# Fitting a minibinder to a KTSC domain

A phenylalanine ends the chain of our target, a KTSC domain-containing protein from Enterobacterales, placing an aromatic ring at the tip of its last strand. Facing it is a helical minibinder of 88 residues.

Target: MENYANKSGDSQVVSFQIDANSIKVRFKNNHVYLYDIRHPGPEHLEKMKELARAGWGLNTYIESEVKTDFSSKVF

Starting binder: MTVRQKVNILLSKLEKATTFKELKSIYNQISNVKNEMYKRIIGQKDDGLGFTFDELYQDRGMTFAELKSLLRMMLEIMLELVDENLGD

This is the structural model for those sequences.
């Protein structure tokens, strides 16, 4: 997994992995969630990829827009 | 056995698996190894994988191929976390 830049300094996101149709997000509590084209869907997925690469706003976006609509909890 | 050894055994079983019964058995074993790792890394009992195998198959409609891919992903994440946190 790739380290999240955490430009704000206070994000709960630690790392992520972008694949063609998914993103995995690891949080400080070591939970890892999978997000894909079914959950939360392609529009949210592309926004999450953009924010992950930018290192800014990913956790806030998940909390406000995606919430619990993940595909699976992989850890 | 180490956590790494357990995960590698499950990866081998997964690649040979051809039935939902085999995938369900592997999923349940993944849950057990994850709980062991979470306890060692965090010091607390884990709250699990969120869904049962039957819920993924029946309620979320995952195919055999999708479930096999998901279980492989879980095992690969566990190997990364072993390398980072446990030193097995």
């Amino acid at each position: 997994m790739e380290n999240y830049a955490n430009k704000s300094g206070d994000s709960q996101v630690v790392s992520f992995q972008i694949d063609a149709n998914s993103i995995k997000v690891r949080f400080k509590n070591n939970h890892v969630y999978l997000y894909d084209i079914r959950h939360p869907g392609p529009e949210h997925l592309e926004k999450m990829k953009e924010l992950a690469r930018a290192g800014w706003g990913l956790n806030t976006y998940i909390e406000s827009e995606v919430k619990t609509d993940f595909s699976s909890k992989v850890f | 056995m180490t956590v790494r050894q357990k995960v590698n055994i499950l990866l081998s079983k997964l690649e040979k698996a051809t039935t939902f019964k085999e995938l369900k058995s592997i999923y349940n074993q993944i849950s057990n190894v994850k709980n062991e790792m979470y306890k060692r890394i965090i010091g607390q009992k884990d709250d699990g994988l969120g869904f049962t195998f039957d819920e993924l198959y029946q309620d979320r409609g995952m195919t055999f191929a999708e479930l096999k891919s998901l279980l492989r992903m879980m095992l690969e994440i566990m190997l990364e976390l072993v390398d980072e946190n446990l030193g097995d």

Every structure and outcome here is computed, not measured. Substitutions are always in the binder, and each variant is compared with the parent, the best design up to that point.

## 1. E80R

With E80R, the binder is predicted to hold the target less firmly. In helix 4, E80 hydrogen-bonds to the backbone of target M1. Arginine reverses the charge near the target's amino terminus, a plausible mismatch, though the variant's placement is too uncertain to tell.

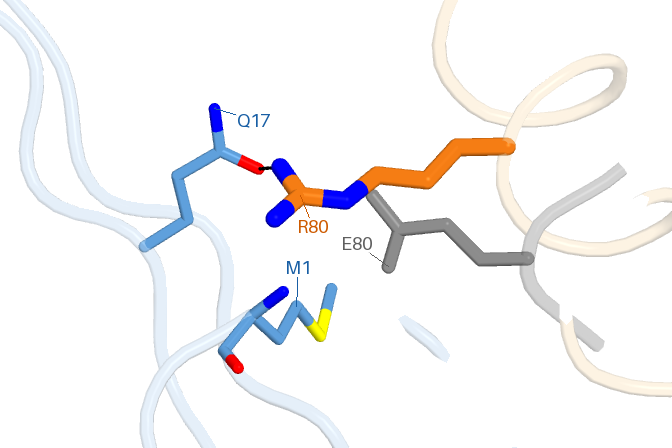
E80R near target M1 and Q17, with the old side chain gray, the new one orange and target residues blue. Throughout, dashed lines are the polar contacts of just the one model drawn; the description keeps to bonds found in a majority of the models.

## 2. M37R

Once M37R is introduced, the modelled interaction is essentially unaltered. The helix 2 methionine rests against target F75, while arginine finds no lasting partner. Binder K34 and Y38 make new contacts with F75, perhaps compensating. The parent stays.

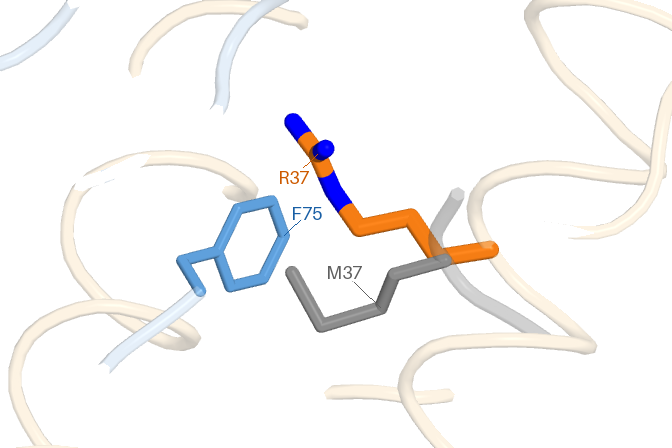
M37R beside target F75.

## 3. Y38F

Within the binder, Y38F increases predicted affinity. Without its hydroxyl, this helix 2 ring keeps touching target H31 and also reaches F75, as does binder I42. Fuller nonpolar cover of F75 may outweigh the lost salt bridge between binder D47 and target K73. This becomes the parent.

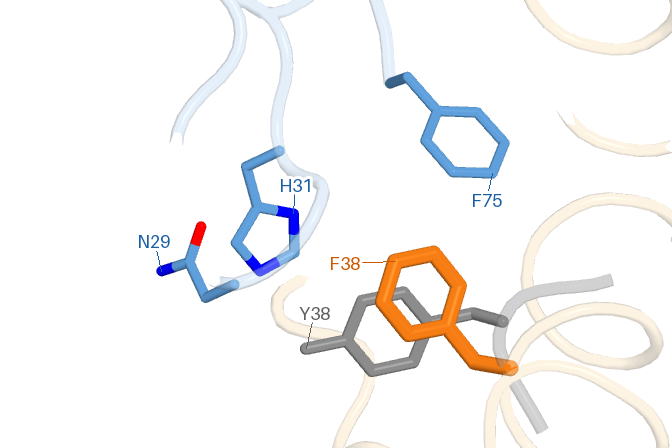
Y38F with target N29, H31 and F75.

## 4. K34V, Q44T, D47T and L49I

With K34V, Q44T, D47T and L49I, the binder is expected to hold the target far less firmly. In the parent, helix 2's K34 lies against target F75, while in the following loop Q44 hydrogen-bonds to target N30, D47 to H31, and L49 grazes K73. The variant has no reliable placement, and no single substitution can be blamed from this result.

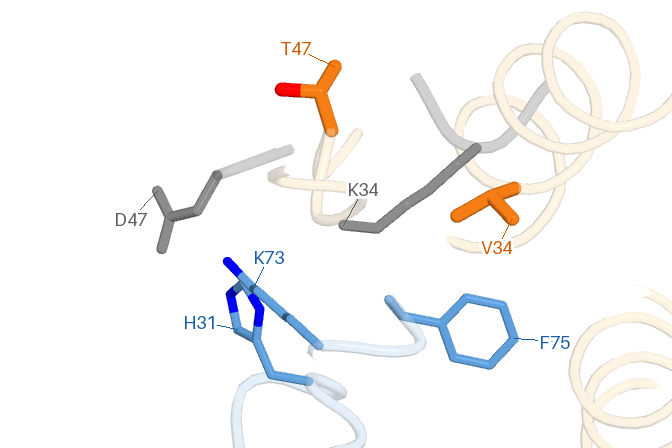
K34V and D47T with target H31, K73 and F75.

## 5. K34V

Once K34V is introduced alone, the computed interaction weakens sharply, again leaving the placement uncertain. Removing a positive charge near target K73 might seem helpful, but lysine's long hydrocarbon stem also covers F75. Valine is probably too short for that, and suits helices less well.

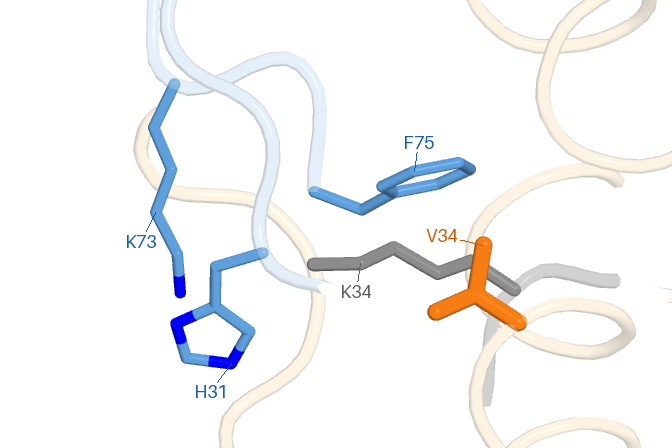
K34V with target H31, K73 and F75.

## 6. F38Y, Q44M, G50D and M62R

Together, F38Y, Q44M, G50D and M62R increase predicted affinity. The restored tyrosine keeps touching target H31 and F75. In the loops, M44 trades glutamine's hydrogen bond for a spread across target N30, H31 and F75. D50 forms a salt bridge with target K73, which glycine only brushed, and R62 hydrogen-bonds to target S71 where methionine had no regular partner. Credit cannot be divided here, and all four carry forward.

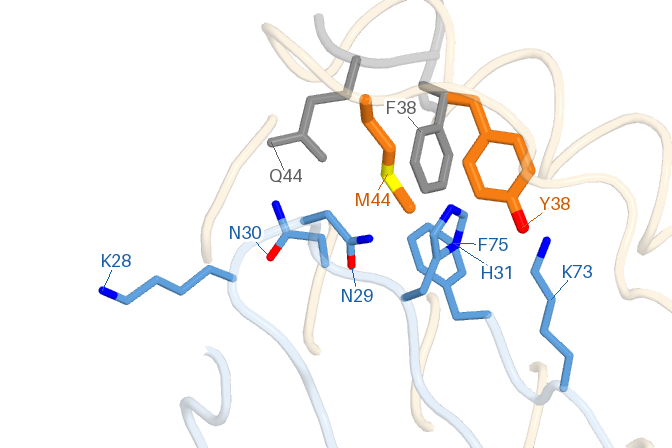
Q44M and F38Y with target N29, N30, H31, K73 and F75.

## 7. F51K

With F51K, the modelled binder holds the target much less firmly. The loop phenylalanine sits against target F70 and S72. Lysine makes no stable contact and the binder shifts, suggesting that the ring anchors this loop.

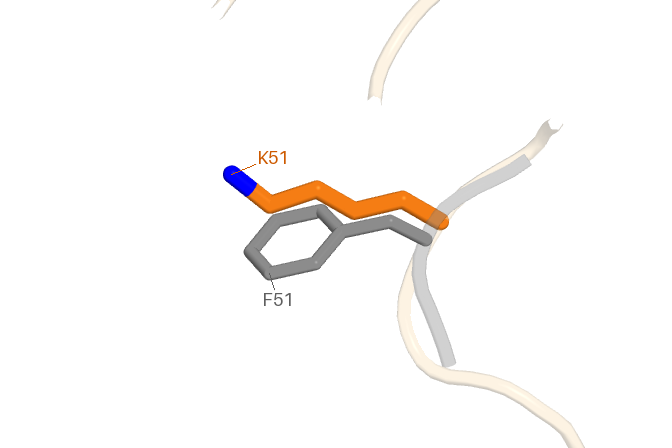
F51K, with the old binder laid onto the new pose.

## 8. L70P

Once L70P is introduced, the predicted interaction weakens greatly. Leucine in helix 4 leans on target S72, which proline scarcely reaches. Binder M73 also loses target K24 and V74, consistent with proline distorting the helix.

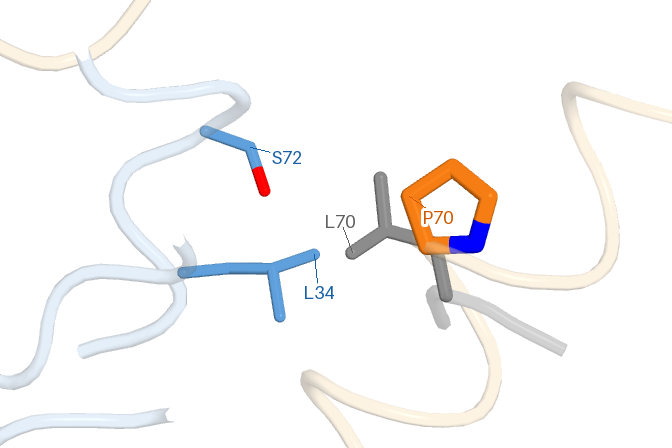
L70P with target L34 and S72.

## 9. M73Y

The M73Y change decreases expected affinity. From helix 4, methionine fits against target K24, L34 and V74. Tyrosine gains a hydrogen bond to target Q17 but gives up L34, and binder I77 and L81 lose contacts too. The rigid ring seems a poorer fit than a flexible chain.

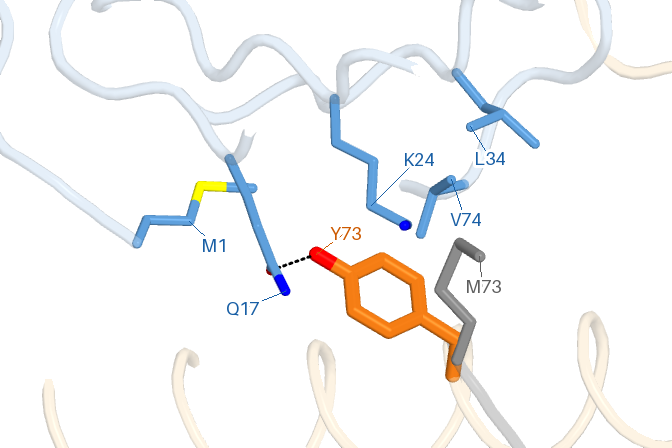
M73Y with target Q17, K24, L34 and V74.

## 10. M74Y

With M74Y, the computed hold on the target is far weaker. This helix 4 methionine meets target V74, a natural nonpolar pairing. Tyrosine may be too bulky, but the model cannot place the variant reliably.

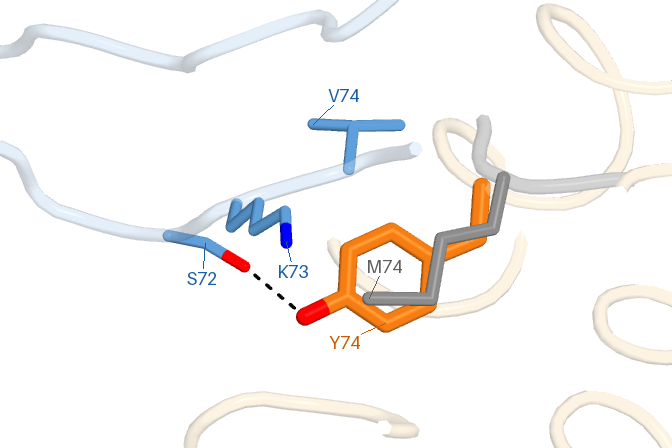
M74Y with target S72, K73 and V74.

## 11. I77V and N85F

Once I77V and N85F enter helix 4, the predicted interaction strengthens. The smaller valine keeps target K24 and V74 while releasing M1 and F75. F85 settles against target N30, which asparagine only skimmed. The ring's extra surface may help, though neither substitution is tested alone. Both join the parent.

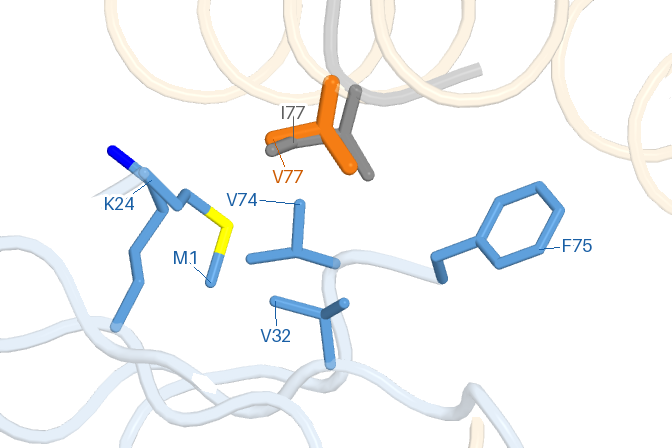
I77V with target M1, K24, V32, V74 and F75.

## 12. M78P

Within helix 4, M78P greatly decreases predicted affinity. Proline still touches target F75, as methionine does, so the contacts don't explain the drop. Strain is a likely cause, since proline cannot donate the backbone hydrogen bond a helix needs.

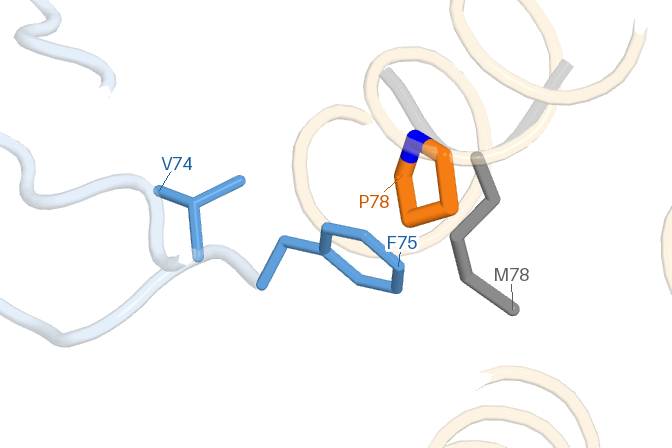
M78P with target V74 and F75.

## 13. I41V, F51N, E66A and L70I

With I41V, F51N, E66A and L70I, the binder is expected to hold much less firmly. The set alters loop contacts with target F75 (I41) and F70 (F51), removes helix 4's salt bridge from E66 to target R38, and reshapes the leucine against target S72. No dependable pose emerges. Losing the F51 ring is one suspect, given F51K.

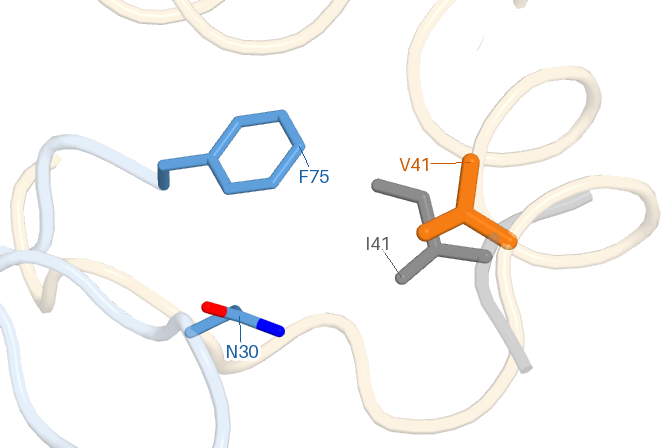
I41V with target N30 and F75, the variant laid onto the parent's pose.

## 14. M44Q

Once M44Q is introduced, the modelled interaction weakens. Glutamine keeps none of this loop methionine's contacts with target N30, H31 and F75, and binder I41 and K45 lose their grip too. That suggests methionine contributed to variant 6's gain.

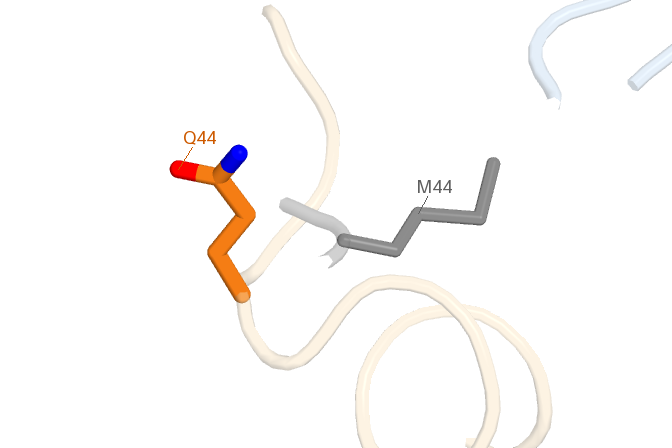
M44Q, with the old binder laid onto the new pose.

## 15. L70D

The L70D change decreases predicted affinity. Aspartate only grazes target L34 and S72, where leucine sits snugly against S72. Both replacements tested alone here give up leucine's nonpolar reach, and proline's larger penalty may reflect added helix damage.

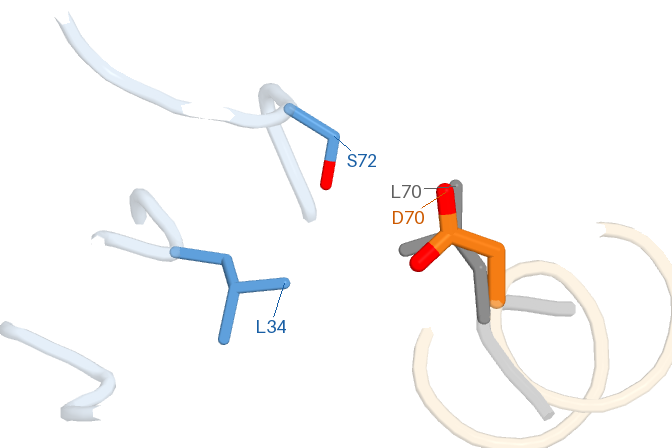
L70D with target L34 and S72.

## 16. M44Q, K45D, R60Y and V77F

With M44Q, K45D, R60Y and V77F, the computed hold is much weaker. Loop positions 44 and 45 disengage, losing a backbone hydrogen bond to target H31. In helix 3, Y60 still touches target H39 but lacks arginine's hydrogen bonds to H39 and S71. F77 adds contact with target M1 and V32, without rescuing the set. Only M44Q has been tested separately.

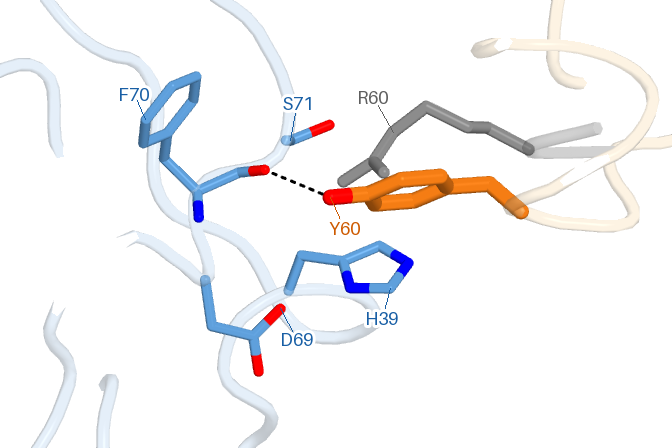
R60Y with target H39, D69, F70 and S71.

## 17. K34H, Y38R, R62F and V77G

Once K34H, Y38R, R62F and V77G are introduced, the predicted interaction weakens severely. They replace helix 2 side chains covering target F75, remove the loop arginine that hydrogen-bonds to target S71, and strip away the valine facing target K24 and V74. The pose is uncertain, and the effects cannot be separated.

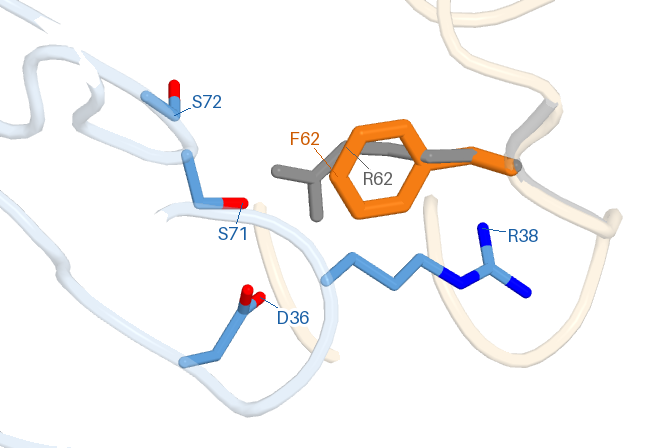
R62F with target D36, R38, S71 and S72, the variant laid onto the parent's pose.

## 18. L49N

Within the binder's loop, L49N increases expected affinity. Asparagine preserves leucine's contacts with target Y33 and F70 and adds a hydrogen bond to Y33, plausibly the source of the gain. Binder V77 also reaches target V32. The substitution is kept.

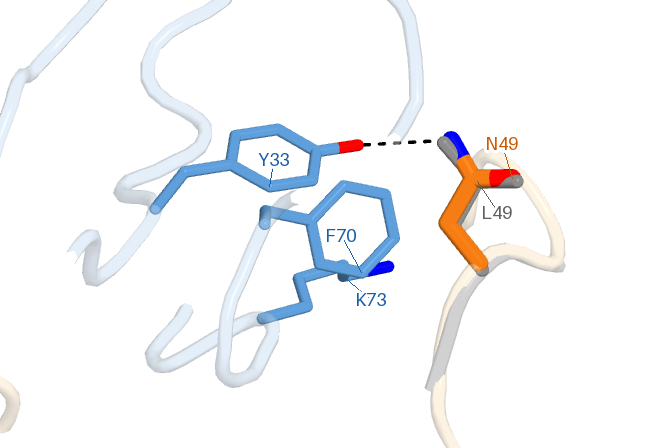
L49N with target Y33, F70 and K73.

## What this target wants

Variant 18 is the best overall, with a confidently modelled interface and predicted binding far stronger than the starting design's. It carries Q44M, L49N, G50D, M62R, I77V and N85F.

Final binder: MTVRQKVNILLSKLEKATTFKELKSIYNQISNVKNEMYKRIIGMKDDGNDFTFDELYQDRGRTFAELKSLLRMMLEVMLELVDEFLGD

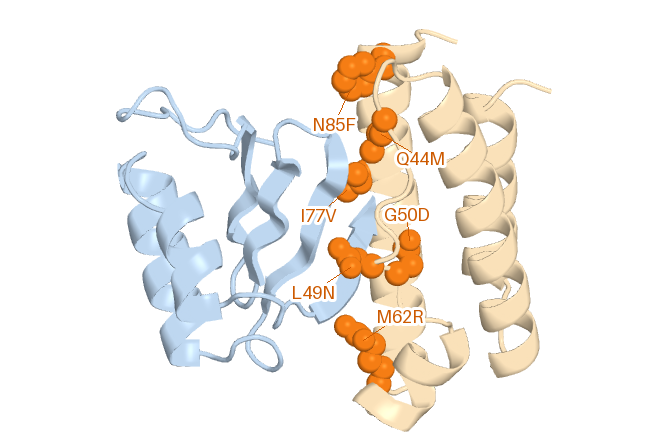
The final complex, with the target pale blue, the binder pale orange and side chains that differ from the start as orange spheres.

The predictions favor surrounding target F75 with hydrocarbon: the stem of binder K34, a ring at 38 and methionine at 44, alongside I41, M78 and L81. Binder position 37 tolerates arginine. They also favor the F51 ring against target F70, and aliphatic side chains at binder 70, 73 and 74 along the target's last strand.

Polar groups appear best placed where they have partners. Binder N49 hydrogen-bonds to target Y33, and the final model pairs binder D46, D47 and D50 with target K73, R60 and R62 with target S71, E66 with target R38, and E84 with target R26, though these other pairings are not tested individually.

At the binder's interface, the predictions argue against valine at 34, glutamine at 44, charge at 51 or 70, tyrosine at 73 or 74, arginine at 80, and proline within helix 4.